Editing a minibinder against L-ornithine N(alpha)-acyltransferase

The target is L-ornithine N(alpha)-acyltransferase from Paracoccaceae.

Target sequence: MHGYSAQFFDLSPLRVFDRPVLELGRFAIDPQRGNSDIFRLAWGVVTQLVDQNNVSFLFGCSSFAGTQPQTHSAGFRYLCRNDHIAPHSWRPVFHGGYRLAQALEDHKDGGAPNLPPLLQAYLGLGGKVSDHAVIDPDLGTTLLFTGLNVAQVPQKRAQRLRAIFAAH

Starting binder: MEEELEAKIYFPRPPSRRTLRRLVRAVIRALRGVENWADALEDIEIILSLEREPREGEFVIILKIYIYR

This is the structural model for those sequences.
């Protein structure tokens, strides 16, 4: 696997999936337009691809601005406290980076986390994240691996997502 | 200036012609969900390619969608 996520994360655990896996890669969206047409198009395409190609696992990287992961501690703390960390069965292997659990030691509990819109969409479907963040120095971002085991998507949520795009 | 989506689908075995047709149909169905899709076709470029990963024997379909504004 030589995609964008594999440049930053050890994805060897994904070998457990014996059906096609889908990486949702680079997503260049205007940050002030979180509900843009391309966001809707992306989820429509993903839904159709998953349904028609027997995809078992959906993954990608969620980008936080900047190269200092500690600035995102509120979001990381939220992810740790709300059971959003991936299970060992497919969690990327740690080889270095910023462990999200370190954010639990920050006593500044300053309000709601500001999570990237794509990450919020994954979490709404039952997606999970890596236990660590890795820096992309070329783009100046802090990355989390985000994955979704399709078999574990709550059936009601999967049906609602399909209904949004089935009208066409 | 432009918005971009890239998706890669990793297949353990070579995808059939039927699978390739399904991918094209999936993109077309998604486009129908975009308001004024006929005008969007003038502003959208879609690239579909099939690649083989040299070291692992995996087959990868790369879908790129560009939206020009």
């Amino acid at each position: 696997m030589h995609g964008y996520s594999a440049q930053f994360f050890d994805l060897s655990p994904l070998r457990v999936f014996d059906r096609p896996v889908l990486e949702l890669g680079r997503f260049a969206i205007d940050p002030q337009r979180g509900n843009s047409d391309i966001f809707r198009l992306a989820w429509g395409v993903v839904t159709q691809l998953v349904d028609q190609n027997n995809v078992s696992f959906l993954f990608g990287c969620s980008s936080f601005a900047g190269t200092q992961p500690q600035t995102h501690s509120a979001g990381f703390r939220y992810l740790c406290r709300n059971d959003h960390i991936a299970p060992h069965s497919w969690r990327p292997v740690f080889h270095g980076g910023y462990r999200l659990a370190q954010a639990l030691e920050d006593h500044k509990d300053g309000g709601a986390p500001n999570l990237p819109p794509l990450l919020q969409a994954y979490l709404g479907l039952g997606g999970k994240v890596s236990d660590h963040a890795v820096i992309d120095p070329d783009l100046g971002t802090t990355l989390l691996f985000t994955g979704l085991n399709v078999a574990q998507v709550p059936q009601k949520r999967a049906q609602r997502l399909r209904a949004i795009f089935a009208a066409h | 200036m432009e918005e971009e989506l890239e998706a890669k689908i990793y297949f353990p075995r070579p995808p059939s012609r039927r699978t390739l047709r399904r991918l094209v149909r999936a993109v077309i169905r998604a486009l129908r969900g975009v308001e004024n899709w006929a005008d969007a076709l003038e502003d959208i470029e879609i690239i579909l390619s099939l690649e083989r990963e040299p070291r692992e024997g995996e087959f990868v379909i790369i879908l790129k969608i560009y939206i020009y504004r």

All structures here are computer models, and every effect on binding is predicted from them rather than measured.

Round 1 makes the edit Lys8→Arg in the binder's first strand, where lysine pairs backbone to backbone with target Glu23. Binding is predicted to improve. Arginine keeps the pairing and also rests against target Gly3, so its longer, flat-ended side chain may add useful surface at the same charge. Arg8 joins the baseline, the best design so far.

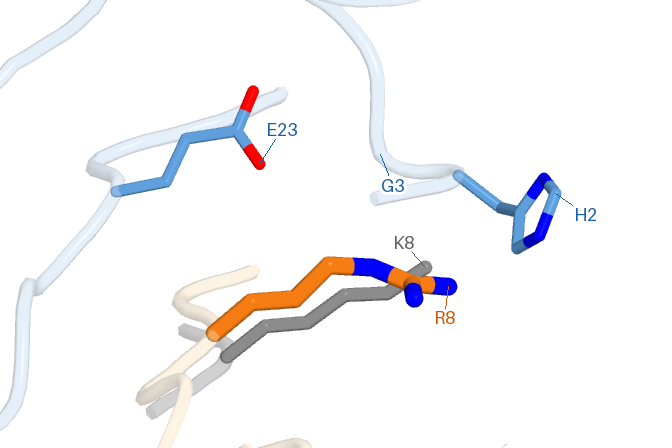
Lys8→Arg near target His2, Gly3 and Glu23, with the old side chain gray, the new one orange and target residues blue. In every panel, a dashed line is a polar contact in that particular model; the text follows the consensus of the predictions, so the two can differ.

Round 2 tries Leu23→Ile in the binder's helix, where leucine lies against target Leu49. The predicted outcome is essentially no change in affinity. Isoleucine meets the same residue, as might be expected of an equally large nonpolar group. The baseline keeps Leu23.

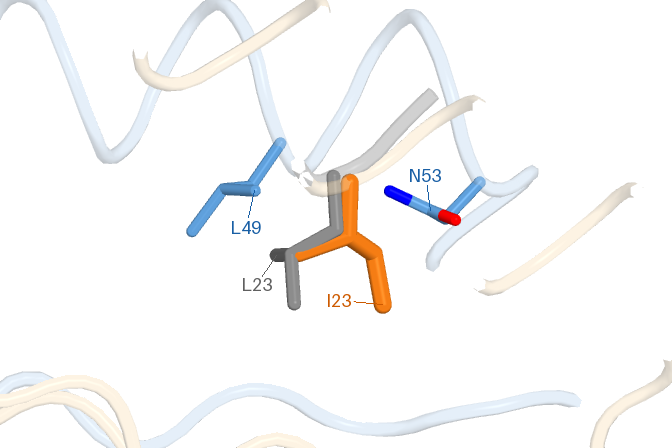
Leu23→Ile beside target Leu49 and Asn53.

Round 3 tests Leu5→Phe in the binder's first strand. The leucine contacts target Phe27, Ile38 and Ala42. With this edit, the modelled binder grips the target better. Phenylalanine retains those partners and reaches target Leu24, Val46 and Phe165, suggesting that the ring fills a hydrophobic pocket more completely. Phe5 is carried forward.

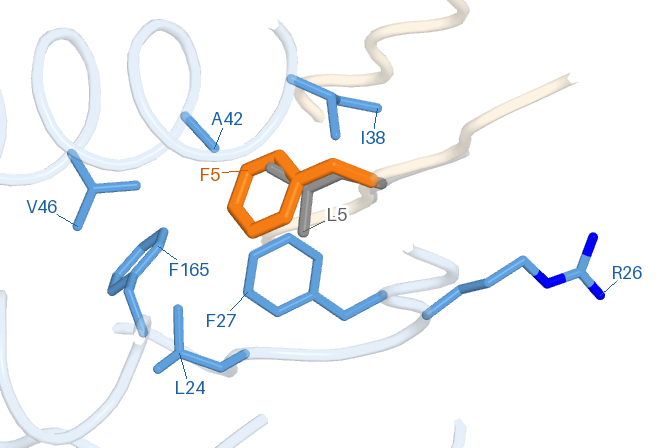
Leu5→Phe among target Leu24, Phe27, Ile38, Ala42, Val46 and Phe165.

Round 4 is Gly33→Lys, at a binder loop position with no persistent target contact. The effect on predicted binding is about neutral. Lysine finds no lasting partner either, and the baseline stands.

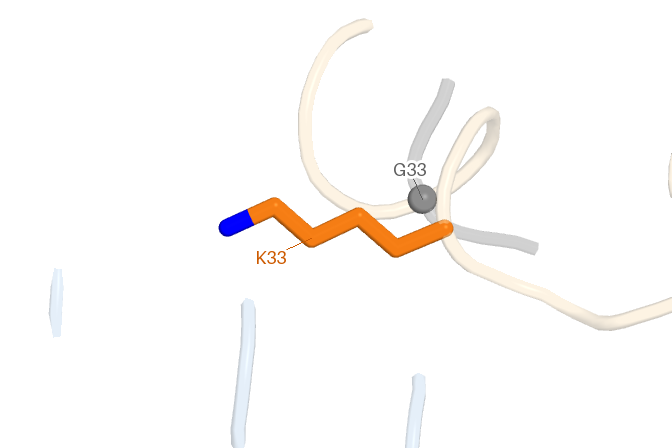
Gly33→Lys, with no target residue near enough to draw.

Round 5 makes Glu56→Tyr in a binder loop. The glutamate forms a salt bridge with target Arg15 and a hydrogen bond to the backbone of target Met1. Predicted binding is largely unaffected. Tyrosine gives up both and leans on Met1 instead, so added packing may offset the lost polar bonds. Glu56 stays.

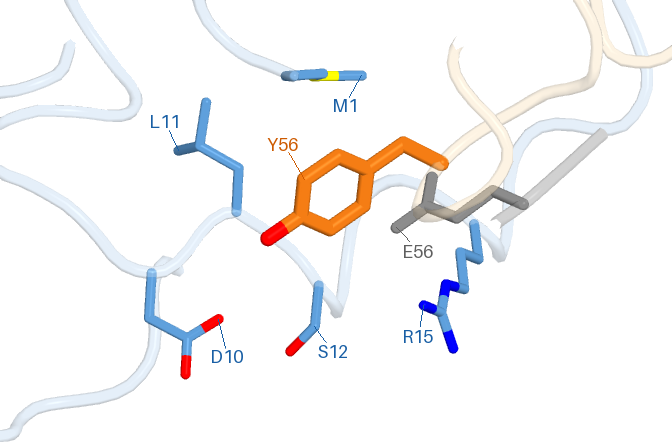
Glu56→Tyr near target Met1 and Arg15, with the old binder laid onto the new pose.

Round 6 tries Phe5→Met, replacing the binder's ring in the pocket around target Phe27. The prediction is a loss of affinity. Methionine still touches target Phe27, Ile38 and Ala42 but loses Leu24, Val46 and Phe165, much like the original leucine. Hydrophobicity alone seems insufficient here without the ring's breadth. Phe5 remains.

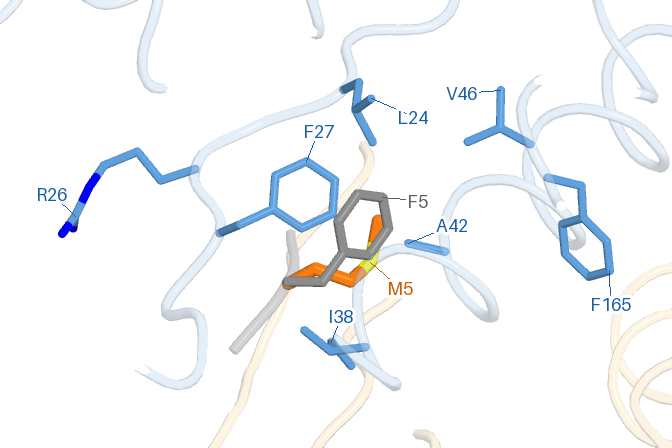
Phe5→Met among target Leu24, Phe27, Ile38, Ala42, Val46 and Phe165.

Round 7 combines Ala7→Ile, Tyr10→Phe and Arg29→Lys. In the binder's first strand, Ala7 only grazes target Glu23, Leu24 and Gly25. Tyr10 lies against target Met1, Val21 and Phe59, pairs with the Val21 backbone, and hydrogen-bonds to Glu23 and the Gly3 backbone. Arg29, in the binder's helix, touches and hydrogen-bonds to target Gln48. With these edits, the binder is predicted to grip the target worse.

Ile7 gains packing against target Leu22, Val45, Val46 and Leu49. Phe10 preserves the ring contacts but has no hydroxyl for the bonds to Gly3 and Glu23, and Lys29 loses the bond to Gln48. The polar losses may outweigh the packing, though the edits cannot be judged separately. None is kept.

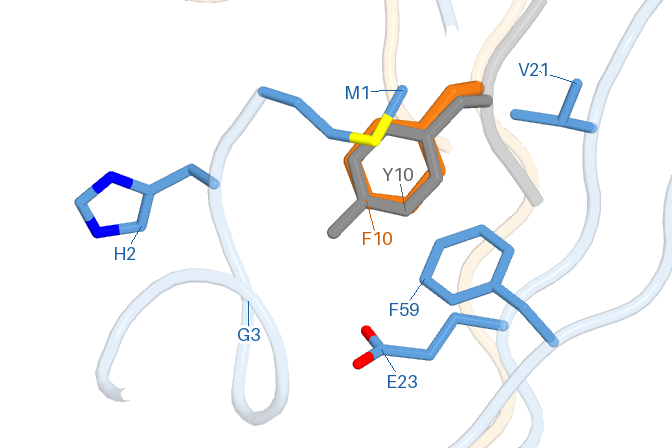
Tyr10→Phe near target Met1, His2, Gly3, Val21, Glu23 and Phe59.

Round 8 brings Glu4→Lys, Glu6→Leu and Arg22→Glu. In the binder's first strand, Glu4 makes a salt bridge with target Arg26 and pairs with the Ala28 backbone, while Glu6 pairs with the backbones of target Gly25 and Arg26. Arg22, in the binder's helix, brushes target Gln52. The effect on computed binding is strongly detrimental.

Lys4 loses the salt bridge, Leu6 loses the pairing with Arg26, and Glu22 settles against Gln52. Removing both acids and placing a positive charge near target Arg26 is a plausible cause, but no edit is isolated. The baseline is unchanged.

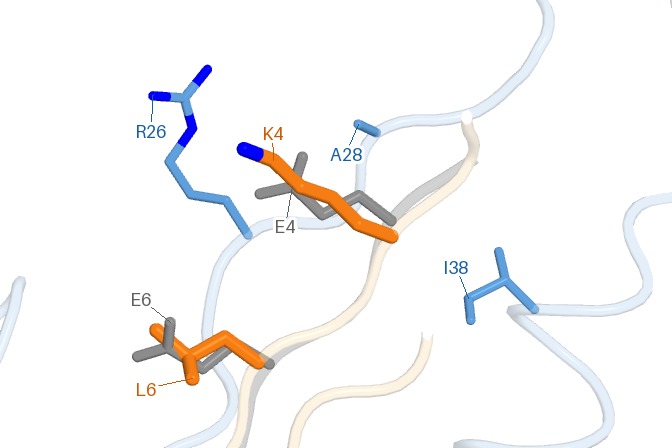
Glu4→Lys and Glu6→Leu near target Arg26, Ala28 and Ile38.

Round 9 tests Tyr10→Val alone, at the binder position that contacts target Met1, Gly3, Val21, Glu23 and Phe59. Predicted binding suffers badly. Valine retains only the packing and backbone pairing with Val21. It suits a strand, but appears too short to replace the ring and cannot supply the hydroxyl's bonds. Tyr10 stays.

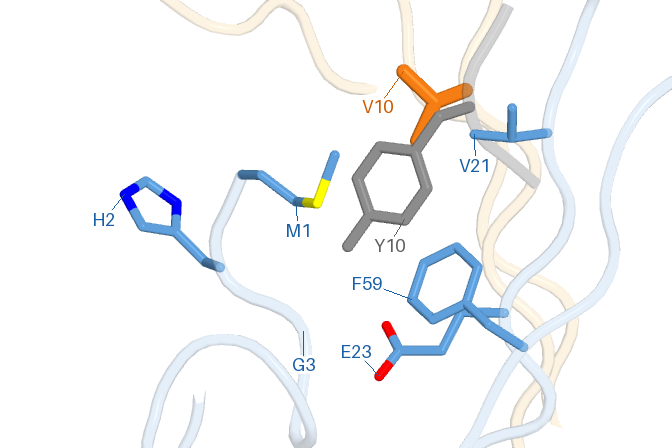
Tyr10→Val near target Met1, Gly3, Val21, Glu23 and Phe59.

Round 10 combines Tyr10→Ile, Arg29→Gln and Ile65→Tyr. Binder Tyr10 has the contacts just described, binder Arg29 bonds to target Gln48, and Ile65, in the binder's third strand, rests on target Ile38, Leu41 and Ala42. The predicted outcome is a large loss of affinity. The model finds no reliable placement for the binder, so new contacts cannot be read. Losing Tyr10 would fit round 9, although either other edit could contribute. All are dropped.

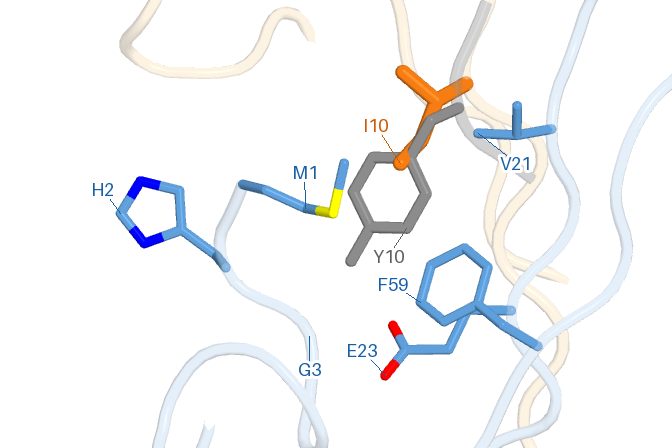
Tyr10→Ile near target Met1, Gly3, Val21, Glu23 and Phe59.

Round 11 makes Pro12→His in the loop after the binder's first strand, where proline sits against target Arg19 and Pro20. With histidine, the modelled grip is worse. The new residue leaves both partners, touching target Asp18 and hydrogen-bonding to the Phe17 backbone. That bond may not repay the loss of proline's compact fit and rigidity. Pro12 is retained.

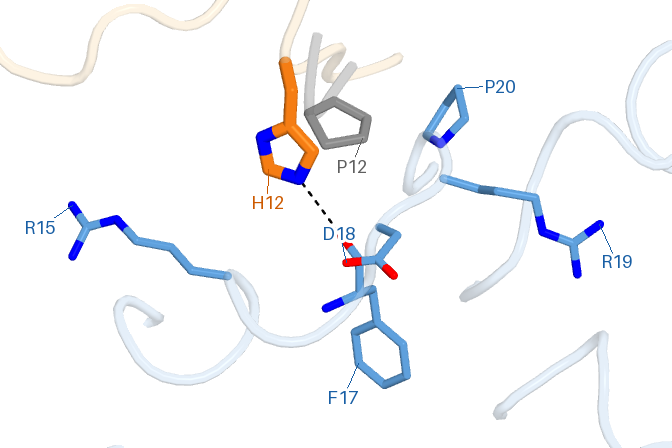
Pro12→His beside target Phe17, Asp18, Arg19 and Pro20.

Round 12 tries Leu23→Tyr, again at the binder helix position facing target Leu49. The effect on predicted binding is roughly neutral. Tyrosine trades Leu49 for target Pro20 and Asn54, with a hydrogen bond to the Asn54 backbone. Taken with round 2, this suggests that the position accepts differently shaped bulky residues. The baseline keeps leucine.

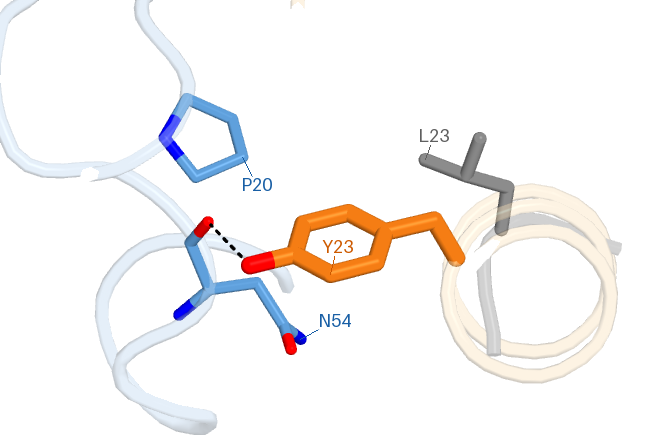
Leu23→Tyr near target Pro20 and Asn54, with the old binder laid onto the new pose.

Round 13 combines Glu4→Tyr, Ala7→Ile and Ala40→Ser. Binder Glu4 has its salt bridge to target Arg26, binder Ala7 skims target Glu23 to Gly25, and Ala40, in a binder loop, has no stable contact. Binding is predicted to improve greatly.

Tyr4 gives up the salt bridge but keeps the backbone pairing with target Ala28 and lies against that residue. Ile7 reaches target Leu22, Leu24, Val45, Val46 and Leu49, while neighboring binder Phe5 exchanges target Val46 and Phe165 for Leu41. Ser40 hydrogen-bonds to target Asp37 through both backbone and side chain. Fuller hydrophobic packing and a newly anchored loop could each help. The credit belongs to the set, especially as Ile7 also appeared in round 7 with a different result. All three edits enter the baseline.

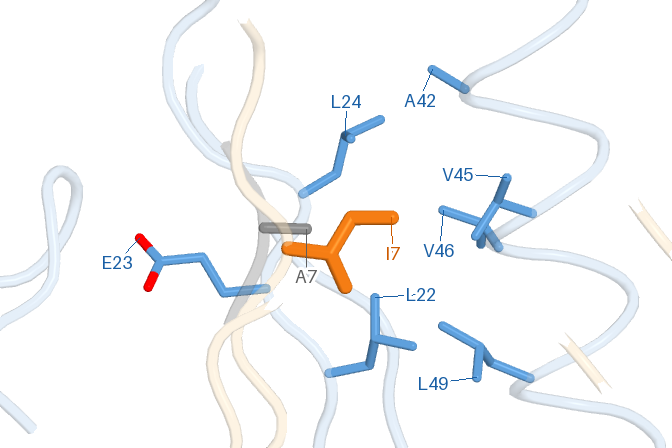
Ala7→Ile among target Leu22, Leu24, Val45, Val46 and Leu49.

Round 14 tests Trp37→Phe in the same binder loop as Ser40. Tryptophan spans target Asp37, Arg40, Leu41 and His168. The prediction is a loss of affinity. Phenylalanine touches only Asp37, and binder Asp39 and Ser40 lose their backbone bonds to that target residue. The larger ring probably both covers more surface and helps seat the loop. Trp37 stays.

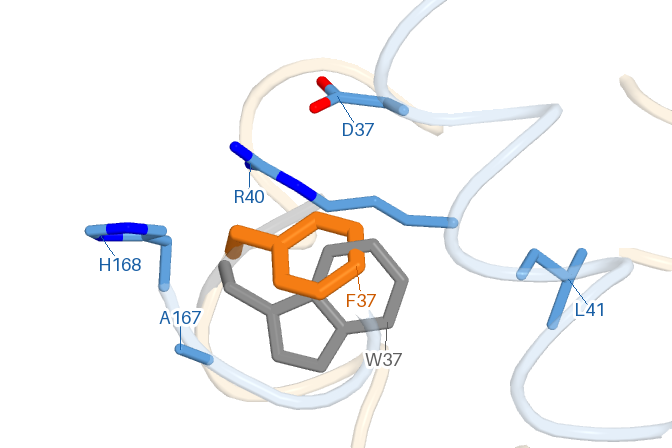
Trp37→Phe near target Asp37, Arg40, Leu41 and His168.

Round 15 makes Arg69→His at the binder's C-terminus. Arginine hydrogen-bonds to target Asn35 and the Gly34 backbone, and lies against target Arg33 despite their like charges. With this edit, the binder is expected to grip less well. Histidine touches and bonds to Arg33 but loses Gly34 and Asn35. Arginine's reach and hydrogen bonds seem to outweigh any repulsion, and it is kept.

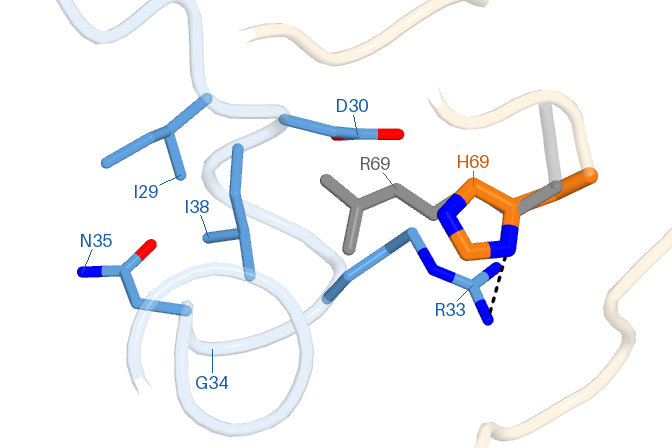
Arg69→His near target Arg33, Gly34 and Asn35.

Round 16 tries Asp43→Tyr in the binder's second strand, where aspartate has no lasting target contact. The effect on computed binding is detrimental. Tyrosine has none either, so direct contacts do not explain the result. An indirect shift is possible, since binder Ser40 loses its backbone bond to target Asp37 and binder Ile44 leaves target Leu41. Asp43 remains.

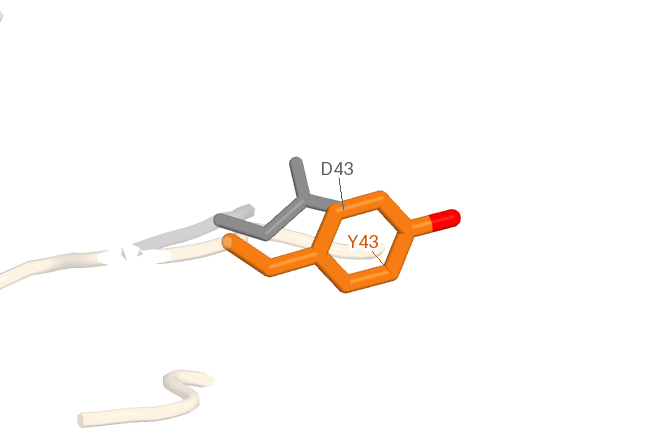
Asp43→Tyr, with no target residue near enough to draw.

Round 17 repeats Gly33→Lys on the current baseline, where the binder's glycine still has no regular partner. Predicted binding suffers. Lysine now touches target Phe165, but binder Ala38 leaves target Asp37, and binder Asp39 and Ser40 lose their backbone bonds to it. Glycine's flexibility may matter once the loop is anchored there, which would explain the difference from round 4. Gly33 stays.

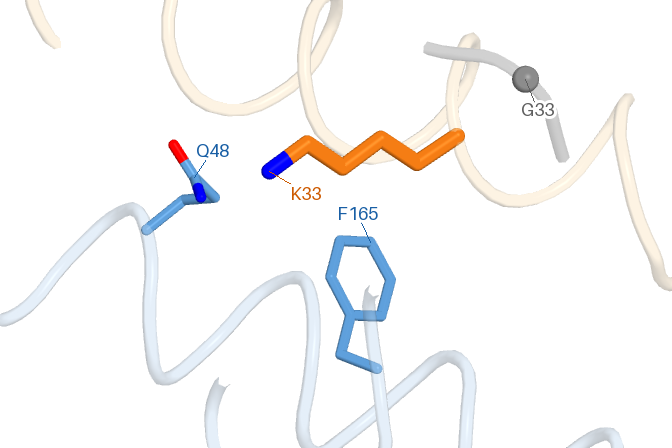
Gly33→Lys near target Gln48 and Phe165.

The best design overall comes from round 13 and carries Glu4→Tyr, Leu5→Phe, Ala7→Ile, Lys8→Arg and Ala40→Ser. It is predicted to bind far better than the starting binder, with a confidently modelled interface.

Final binder: MEEYFEIRIYFPRPPSRRTLRRLVRAVIRALRGVENWADSLEDIEIILSLEREPREGEFVIILKIYIYR

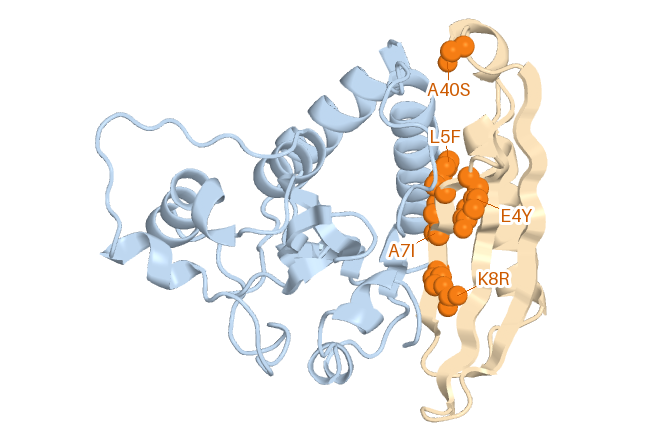
The final complex, with the target pale blue, the binder pale orange and side chains that differ from the start as orange spheres.

For this target, the predictions favor a binder strand that pairs with the backbone from target Val21 to Ala28 and presents well-fitted side chains. Binder position 5 does best with an aromatic ring against target Phe27, Ile38 and Ala42. Position 10 does best with tyrosine, whose ring packs and whose hydroxyl bonds to target Gly3 and Glu23. Arginine is preferred to lysine at 8, and proline to histidine at 12. Bulky nonpolar Ile7, facing target Leu22, Val45 and Leu49, is supported only together with Tyr4 and Ser40.

Beyond that strand, the predictions favor a binder loop held against target Asp37, with the broad ring of Trp37 and the hydrogen bonds of Ser40, and a long hydrogen-bond donor at binder position 69 to reach target Gly34 and Asn35. Binder positions 23 and 56 tolerate the changes tried, without gain. The models argue against shrinking the aromatics at binder positions 5, 10 and 37, and suggest caution with positive charge near target Arg26. They also discourage adding bulk at binder Gly33 or Asp43 once the loop is anchored, since even a residue without steady target contact may help position those that have it.